Tuning a nanobody against a bacterial transcriptional regulator

The target was a bacterial protein annotated as a transcriptional regulator. Its binding site spanned one face of a helix, neighbouring strands bearing tyrosines and a methionine, and a polar loop rich in serine and lysine.

Target sequence: MTKEDAGSPPAGEGEKTPLIEYPSVYTFKVMGAQGAGFVEHVRELFKRFLGTELSPDSIREQPSSKGKYVSLSVSVYLLSEEQRRAIYDGLHKDERVIYYL

Starting nanobody sequence: QVQLQESGGGLVQAGGSLRLSCAASGRTSSIMRMGWYRQAPGKEREFVATILRSGITLYADSVKGRFTISRDNAKNTVYLQMNSLKPEDTAVYYCAALYVEIDDDDDEFTPSEYWGQGTQVTVSS

Predicted starting complex, target first:
């Protein structure tokens, strides 16, 4: 992770986001339309991000109470902040991912 | 539930810099990311930059290395520092926020997008 914010004053800005120590398990929240194949799409997407398959237990799904969306919690063993940023960039660019957190 | 107010637009010569600000008010604790989009006349609105609640920043390829997004959490404000501006950066710049309400059971969330009114950036050669 680069610090590109020149001259940013850290003191007195309110609470900081917790720092992540690497390697560690990180959970991405990913939402798409309810429909056939979204879970498999996300599994293939993360396979491309990581270069290896996720374990079967890495994805937990939750349909929305209104049935329009499915939310996935994708647990990933991250090696670096650069990898985390690259995954978010990939999620942002994917056409089937409606929201990511 | 959230209102966004942009500022900092204007006219600048090519090669120059501008800093845009977007102040959020209302129920800001549920904002999960804020960002900038732009729309030039006759073109579709396009992504510029976003900063997630976690602090992760993402940029469009066309602005990487020239633009920097940052956040002041105490002021609920995000900034877009735009350096090395080019005439093709001319556009109305919109601030956007992704607001997410998470249900009490922790597993469902309802996303909403909020948009500012836009601020004009004009880069002359």
């Amino acid at each position: 992770m680069t610090k590109e914010d020149a001259g940013s004053p850290p003191a007195g800005e309110g609470e900081k986001t917790p720092l992540i120590e690497y390697p560690s398990v990180y959970t991405f929240k990913v939402m798409g339309a309810q429909g056939a194949g979204f879970v498999e799409h996300v599994r293939e997407l993360f396979k491309r991000f990581l270069g290896t398959e996720l374990s079967p237990d890495s994805i937990r799904e939750q349909p929305s109470s209104k049935g329009k969306y499915v939310s996935l919690s994708v647990s990933v063993y991250l090696l670096s902040e650069e990898q985390r940023r690259a995954i978010y960039d990939g999620l942002h660019k994917d056409e089937r991912v409606i929201y990511y957190l | 539930q959230v209102q966004l107010q942009e500022s900092g637009g204007g006219l600048v010569q090519a090669g120059g810099s501008l800093r845009l600000s977007c102040a959020a008010s209302g129920r800001t604790s549920s904002i999960m990311r804020m960002g900038w989009y732009r729309q030039a006349p006759g073109k579709e609105r396009e992504f510029v930059a976003t900063i997630l609640r976690s602090g992760i920043t993402l940029y469009a390829d066309s602005v990487k290395g020239r633009f920097t997004i940052s956040r002041d959490n105490a002021k609920n404000t995000v900034y877009l520092q735009m350096n090395s501006l080019k005439p093709e950066d001319t556009a109305v710049y919109y601030c956007a926020a992704l607001y997410v309400e998470i249900d009490d059971d922790d597993d469902e969330f309802t996303p909403s997008e909020y948009w500012g009114q836009g601020t004009q950036v004009t880069v002359s050669s």

All structures and binding changes here came from a model's predictions for each variant, and none was measured. Residues are numbered sequentially along each chain, with no antibody numbering scheme.

In the starting design, the nanobody's CDR1 loop met the target's last residues, Tyr100 and Leu101. CDR2 lay against the helix, and CDR3 reached across the strands to the polar loop. Each variant was made from the best nanobody up to that point, called the parent, and compared with it.

Changing Arg33 to Phe and Ile56 to Tyr greatly decreased binding, according to the structural model. Arg33 had hydrogen-bonded to the backbone of target Tyr100, while Ile56 rested on Arg84, Arg85 and Tyr88 of the target helix. The variant could not be placed reliably. A phenyl ring cannot make that hydrogen bond, a plausible cause, though either change could have contributed.

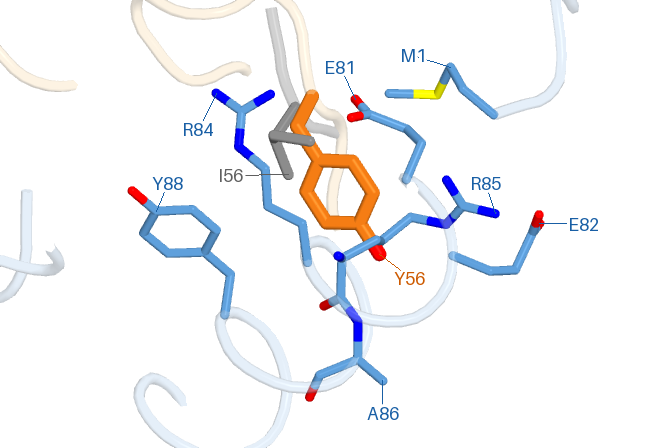
Ile56 to Tyr is overlaid on the parent's pose, with the old side chain gray, the new one orange, and target residues including Arg84, Arg85 and Tyr88 blue. The close-ups each come from a single predicted structure, whose polar contacts are dashed; a bond that most other predictions lack is treated as absent in the text.

With Ser54 to Thr and Leu58 to Gly, predicted affinity was severely compromised, and no dependable pose emerged. In CDR2, Ser54 had hydrogen-bonded to target Arg84, and Leu58 had nestled among target Tyr88, Asp89, His92 and Tyr100. Threonine keeps a hydroxyl, but glycine has no side chain to fill that largely aromatic patch, making it the likelier culprit.

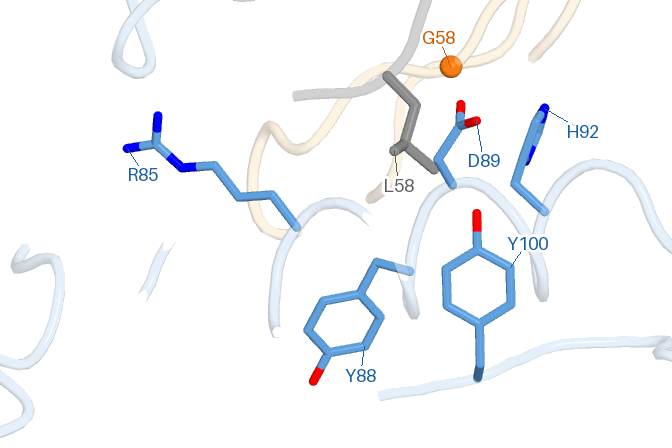
Leu58 to Gly is shown beside target Tyr88, Asp89, His92 and Tyr100.

The variant with Ser30 to Arg and Pro111 to Lys, modelled against the target, showed a loss in affinity. Ser30 in CDR1 had no consistent partner, whereas Pro111 in CDR3 sat against target Met31 and Tyr99. The new pose was uncertain, but a long, charged lysine may be a poor substitute for a compact ring on that hydrophobic surface.

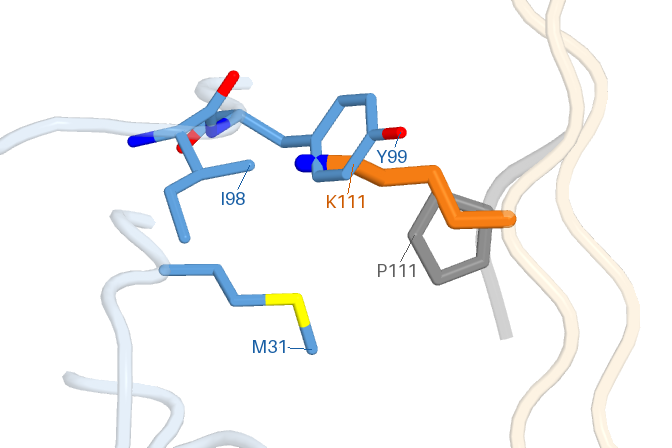
Pro111 to Lys is overlaid on the parent's pose near target Met31 and Tyr99.

According to the model, Thr110 to Asp increased binding. This CDR3 threonine had made no lasting contact, while the aspartate brushed target Lys66 and the nanobody shifted its pose. So light a contact explains little by itself, although a negative charge plausibly suited the target's lysine-bearing loop. This variant became the parent.

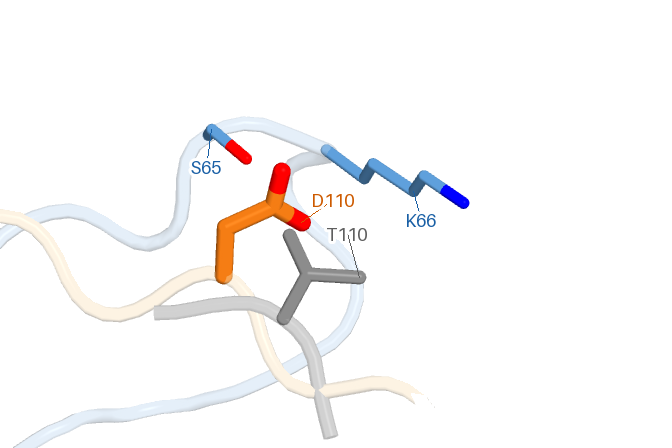
Thr110 to Asp is shown beside target Ser65 and Lys66.

Computed affinity for Arg33 to Pro was badly compromised. The parent's arginine lay against target Tyr100 and hydrogen-bonded to both its backbone and its side chain. With proline, the model could not settle on a complex. Proline donates no hydrogen bonds and may also have distorted CDR1.

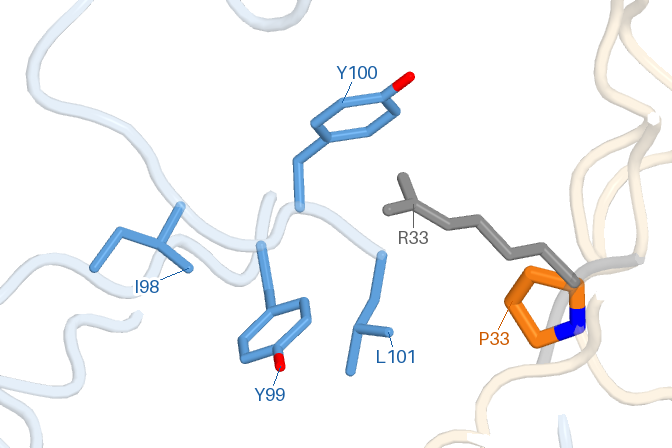
Arg33 to Pro is overlaid on the parent's pose near target Tyr99, Tyr100 and Leu101.

Pairing Leu52 to Trp with Ser54 to Gln gave a large predicted loss in affinity. Leu52 had fitted against target Tyr88 and Tyr100, while Ser54 only grazed target Tyr26 and Arg84. Both replacements are bigger and may have crowded CDR2 against the target, but there was no trustworthy pose to confirm it.

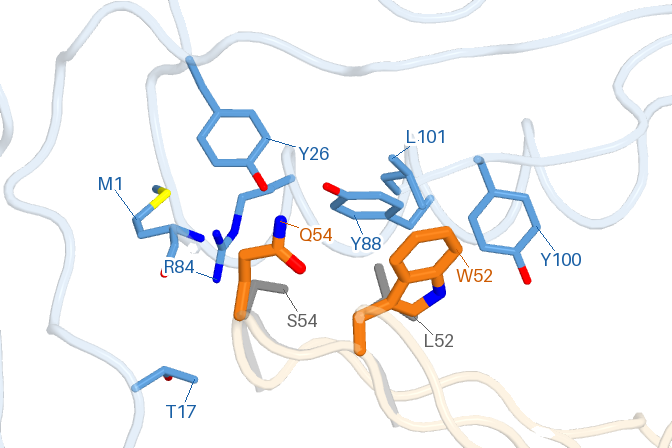
Leu52 to Trp and Ser54 to Gln are overlaid on the parent's pose near target Tyr26, Arg84, Tyr88 and Tyr100.

In the model, Leu98 to Val with Pro111 to Arg sharply decreased binding and left the pose unresolved. Both CDR3 residues had leaned on target Tyr99, and Pro111 also met target Met31 and Tyr69. Shortening one side chain and putting a charge on the other probably spoiled this shared hydrophobic patch.

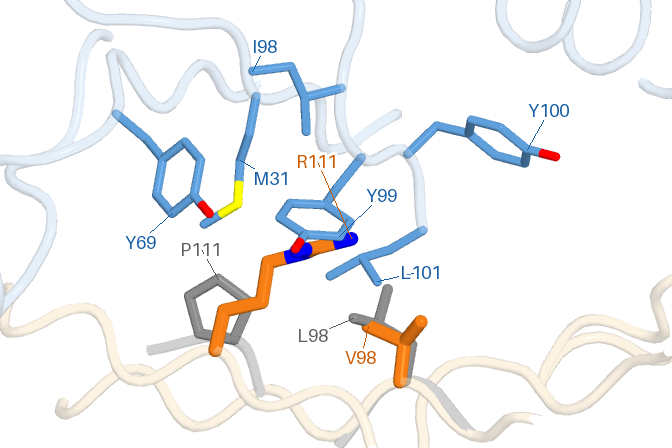
Leu98 to Val and Pro111 to Arg are overlaid on the parent's pose near target Met31, Tyr69 and Tyr99.

For Arg53 to Asp with Asp104 to Ser, predicted affinity was essentially unaltered. Position 53 lost a glancing contact with target Met1, and position 104 had no regular partner before or after. Although the pose moved, these peripheral residues seemed to tolerate the changes in charge. The parent was kept.

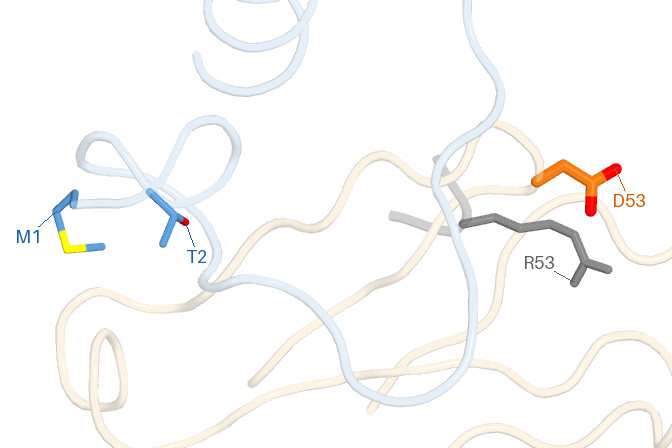
Arg53 to Asp is shown beside target Met1 and Thr2.

The variant with Asp110 to Thr and Glu113 to Ile showed a steep loss in computed affinity and could not be positioned with confidence. It gave up the aspartate near target Lys66 and replaced a glutamate that had rested on target Tyr99. Undoing the earlier gain likely accounted for some of the loss, but the share due to Glu113 was unclear.

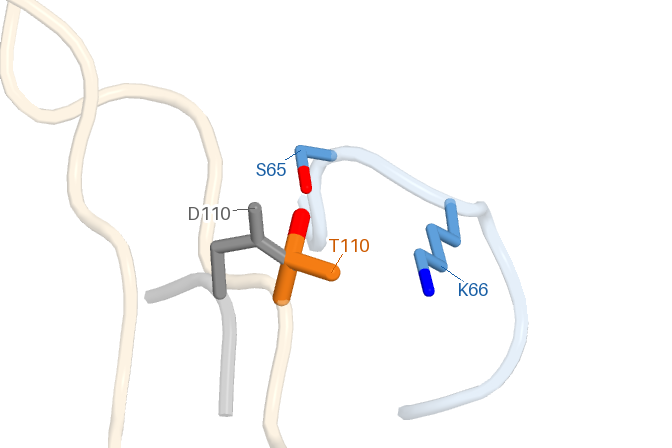
Asp110 to Thr is overlaid on the parent's pose near target Ser65 and Lys66.

The model predicted that Arg53 to Trp with Leu98 to Val would greatly decrease binding, and it offered no reliable pose. Arg53 had only skimmed target Met1, while Leu98 pressed on target Tyr99. Valine had now appeared at position 98 in two poor variants, suggesting it was too short, though it was never tested alone.

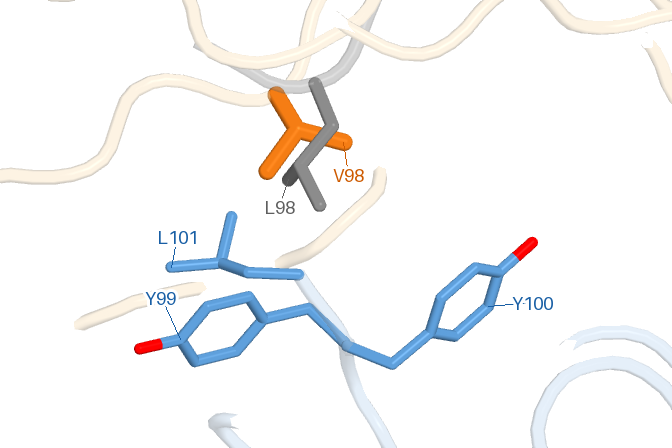
Leu98 to Val is shown beside target Tyr99, Tyr100 and Leu101.

Expected affinity for Arg33 to Val was severely compromised, again without a well-defined complex. Valine strains a backbone less than proline does, but its side chain also cannot replace the hydrogen bonds to target Tyr100. That pointed to arginine's reach and polar tip as the features missing from all three replacements.

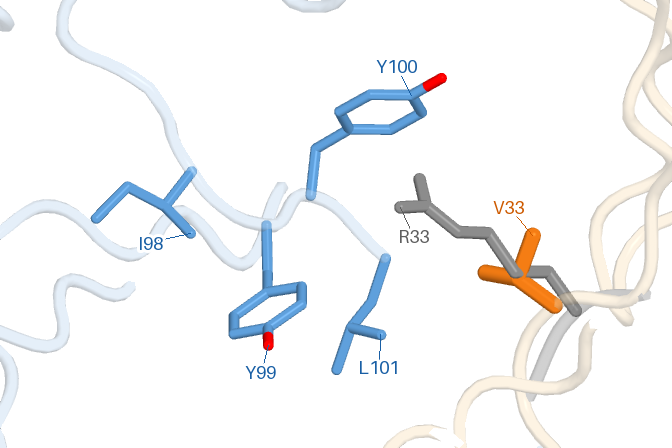
Arg33 to Val is overlaid on the parent's pose near target Tyr99, Tyr100 and Leu101.

Combining Thr50 to Val with Phe109 to Met gave a predicted gain in affinity. In CDR2, Val50 touched target Tyr100 as lightly as threonine had. In CDR3, Phe109 had lain against target Lys29, Met31 and Leu101, yet Met109 found no steady partner.

The pose shifted, and the nanobody's Glu108 gained a salt bridge to target Lys29, a hydrogen bond to target Ser71 and contact with target Gln62. Its Arg33 also stopped packing against target Tyr100. Removing the phenyl ring may have let Glu108 move in, but neither change was isolated. Both were carried forward.

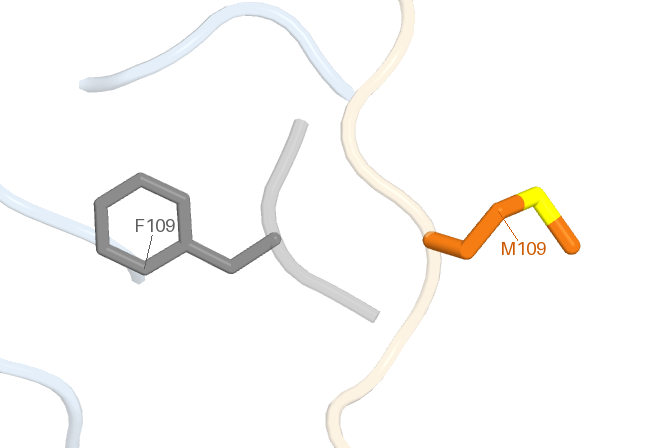
Phe109 to Met is shown with the old nanobody overlaid on the new pose and no target residue close enough to draw.

According to the structural model, Ile56 to Tyr with Leu98 to Ile increased binding. Tyr56 kept the contacts with target Arg84, Arg85 and Tyr88, where an aromatic ring could offer the arginines a broad face. Ile98 stayed on target Tyr99 and added target Leu101. Elsewhere, Arg33 settled against target Leu101, and Val50 against target Tyr100. This variant became the parent, and it suggested that the earlier loss involving Tyr56 owed more to the removal of Arg33.

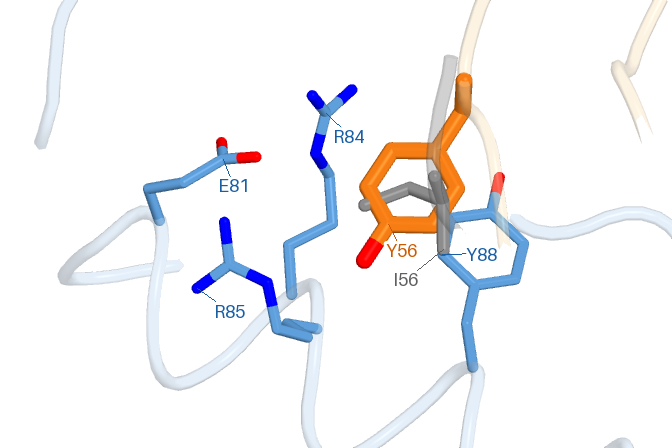
Ile56 to Tyr is shown beside target Glu81, Arg84, Arg85 and Tyr88.

Predicted affinity for Pro111 to Asn was heavily compromised. Proline had been tucked against target Met31, Tyr69 and Tyr99, and asparagine yielded no convincing pose. Like lysine and arginine before it, asparagine is polar and more flexible, so proline's nonpolar ring, its hold on the loop's shape, or both probably mattered.

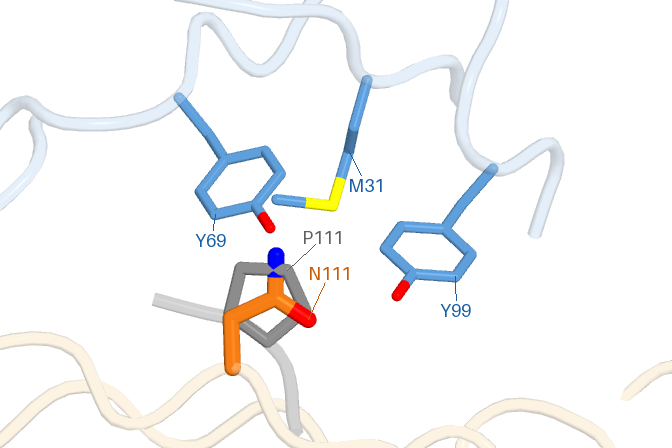
Pro111 to Asn is overlaid on the parent's pose near target Met31, Tyr69 and Tyr99.

The variant returning Val50 to Thr and Tyr56 to Ile showed a large modelled loss in affinity. Thr50 only grazed target Tyr100, where valine had packed, and Ile56 kept target Arg84 and Tyr88 but lost Arg85. Other contacts rearranged, with Asp110 gaining a hydrogen bond to target Ser64 while Asp107 and Glu108 lost contacts along the same loop. The valine and tyrosine, taken as a pair, apparently gave CDR2 a closer fit.

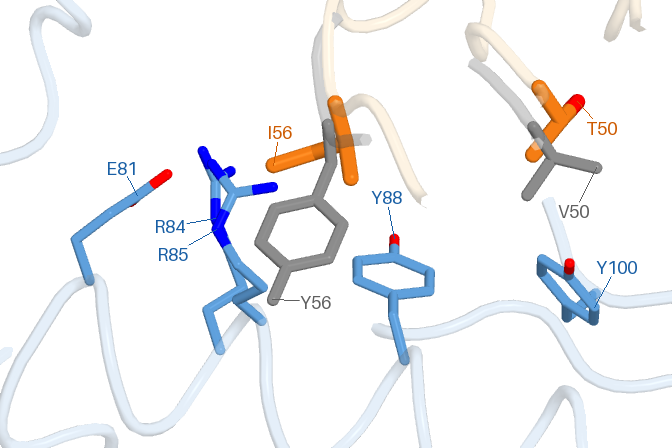
Val50 to Thr and Tyr56 to Ile are shown beside target Arg84, Arg85, Tyr88 and Tyr100.

In the model, changing the nanobody's Val100 to Tyr and Asp103 to Ala decreased binding. Valine had lightly touched target Met31 and Leu101, whereas tyrosine packed against both and against target Lys29. Ala103 lost a faint contact with target Ser65. Meanwhile, Arg33, Val50 and Asp107 lost their packing against target Leu101, Tyr100 and Pro63, respectively. The larger ring may have made its contacts at the expense of others.

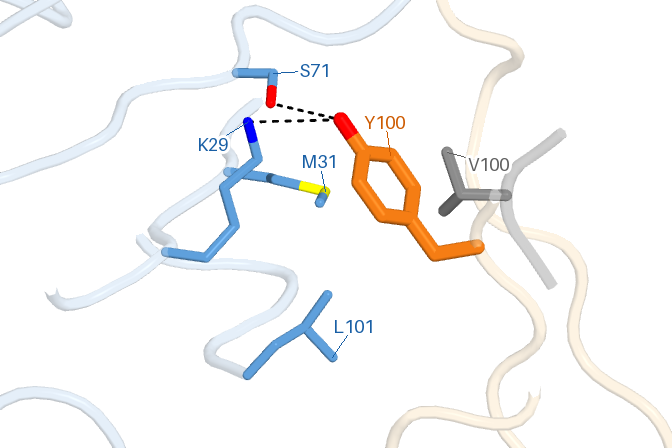
The nanobody's Val100 to Tyr is shown beside target Lys29, Met31, Ser71 and Leu101.

With Val50 to Phe and Leu52 to Phe, computed affinity was compromised. Both positions still met target Tyr100, and position 52 kept target Tyr88 and Leu101. However, the nanobody moved, and its Tyr56 left target Arg85 and Tyr88 for target Pro18, Ile20 and Tyr26. The added bulk seemed to lever CDR2 partly off the helix.

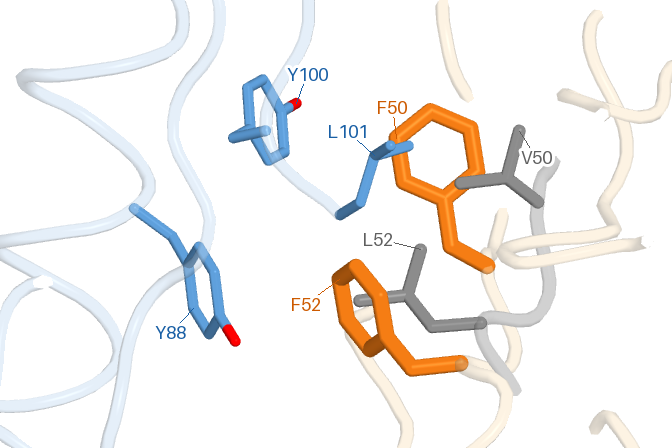
Val50 to Phe and Leu52 to Phe are shown beside target Tyr88, Tyr100 and Leu101.

The variant Asp110 to Gln, modelled against the target, showed a large loss in affinity and no clear pose. In the parent, Asp110 lay against target Lys66, Lys68 and Tyr69. Glutamine is longer and neutral. Since neutral threonine had also done worse than aspartate, a negative charge near those lysines was the simplest explanation for the preference.

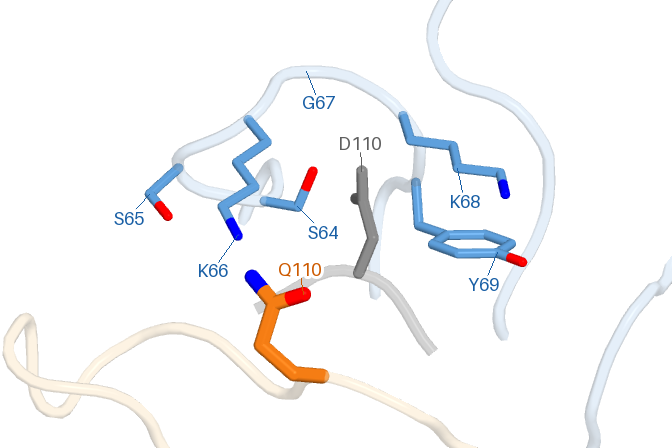
Asp110 to Gln is overlaid on the parent's pose near target Lys66, Lys68 and Tyr69.

The best design overall combined Thr50 to Val, Ile56 to Tyr, Leu98 to Ile, Phe109 to Met and Thr110 to Asp. It was predicted to bind far better than the start, with a confidently modelled interface.

Final nanobody sequence: QVQLQESGGGLVQAGGSLRLSCAASGRTSSIMRMGWYRQAPGKEREFVAVILRSGYTLYADSVKGRFTISRDNAKNTVYLQMNSLKPEDTAVYYCAAIYVEIDDDDDEMDPSEYWGQGTQVTVSS

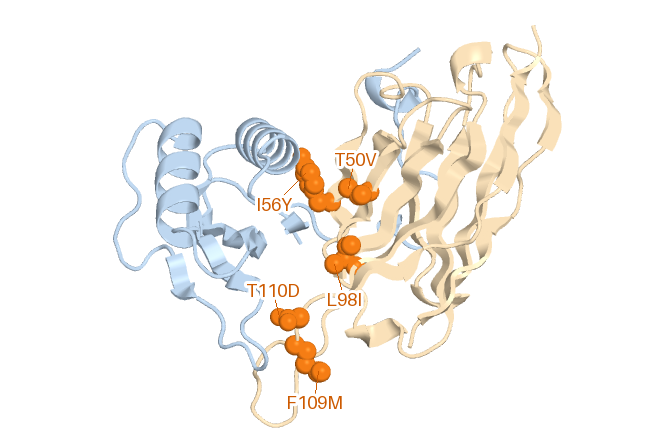
The final complex is shown with the target pale blue, the nanobody pale orange, and side chains that differ from the start as orange spheres.

Against this target, the predictions favored a nanobody with Arg33 hydrogen-bonding to the backbone of target Tyr100, and Pro111 seated on target Met31, Tyr69 and Tyr99. Around them, the medium-sized hydrophobic residues Val50, Leu52, Leu58 and Ile98 covered target Tyr88, Tyr99, Tyr100 and Leu101, while Tyr56 lay along the arginines of the target helix. The evidence for those five came only from paired changes. Near the target's polar loop, the predictions favored acidic side chains, with Asp110 beside target Lys66 and Lys68 and Glu108 paired with target Lys29.

The clearest changes to avoid were replacing Arg33, putting a polar residue in place of Pro111, and neutralizing Asp110. Paired changes also argued against bulky aromatics at nanobody positions 50, 52 and 100, and against shrinking the side chains at 58 and 98. A side chain that touched more of the target was no guarantee of better predicted binding, so each change was best judged by its effect on the whole interface.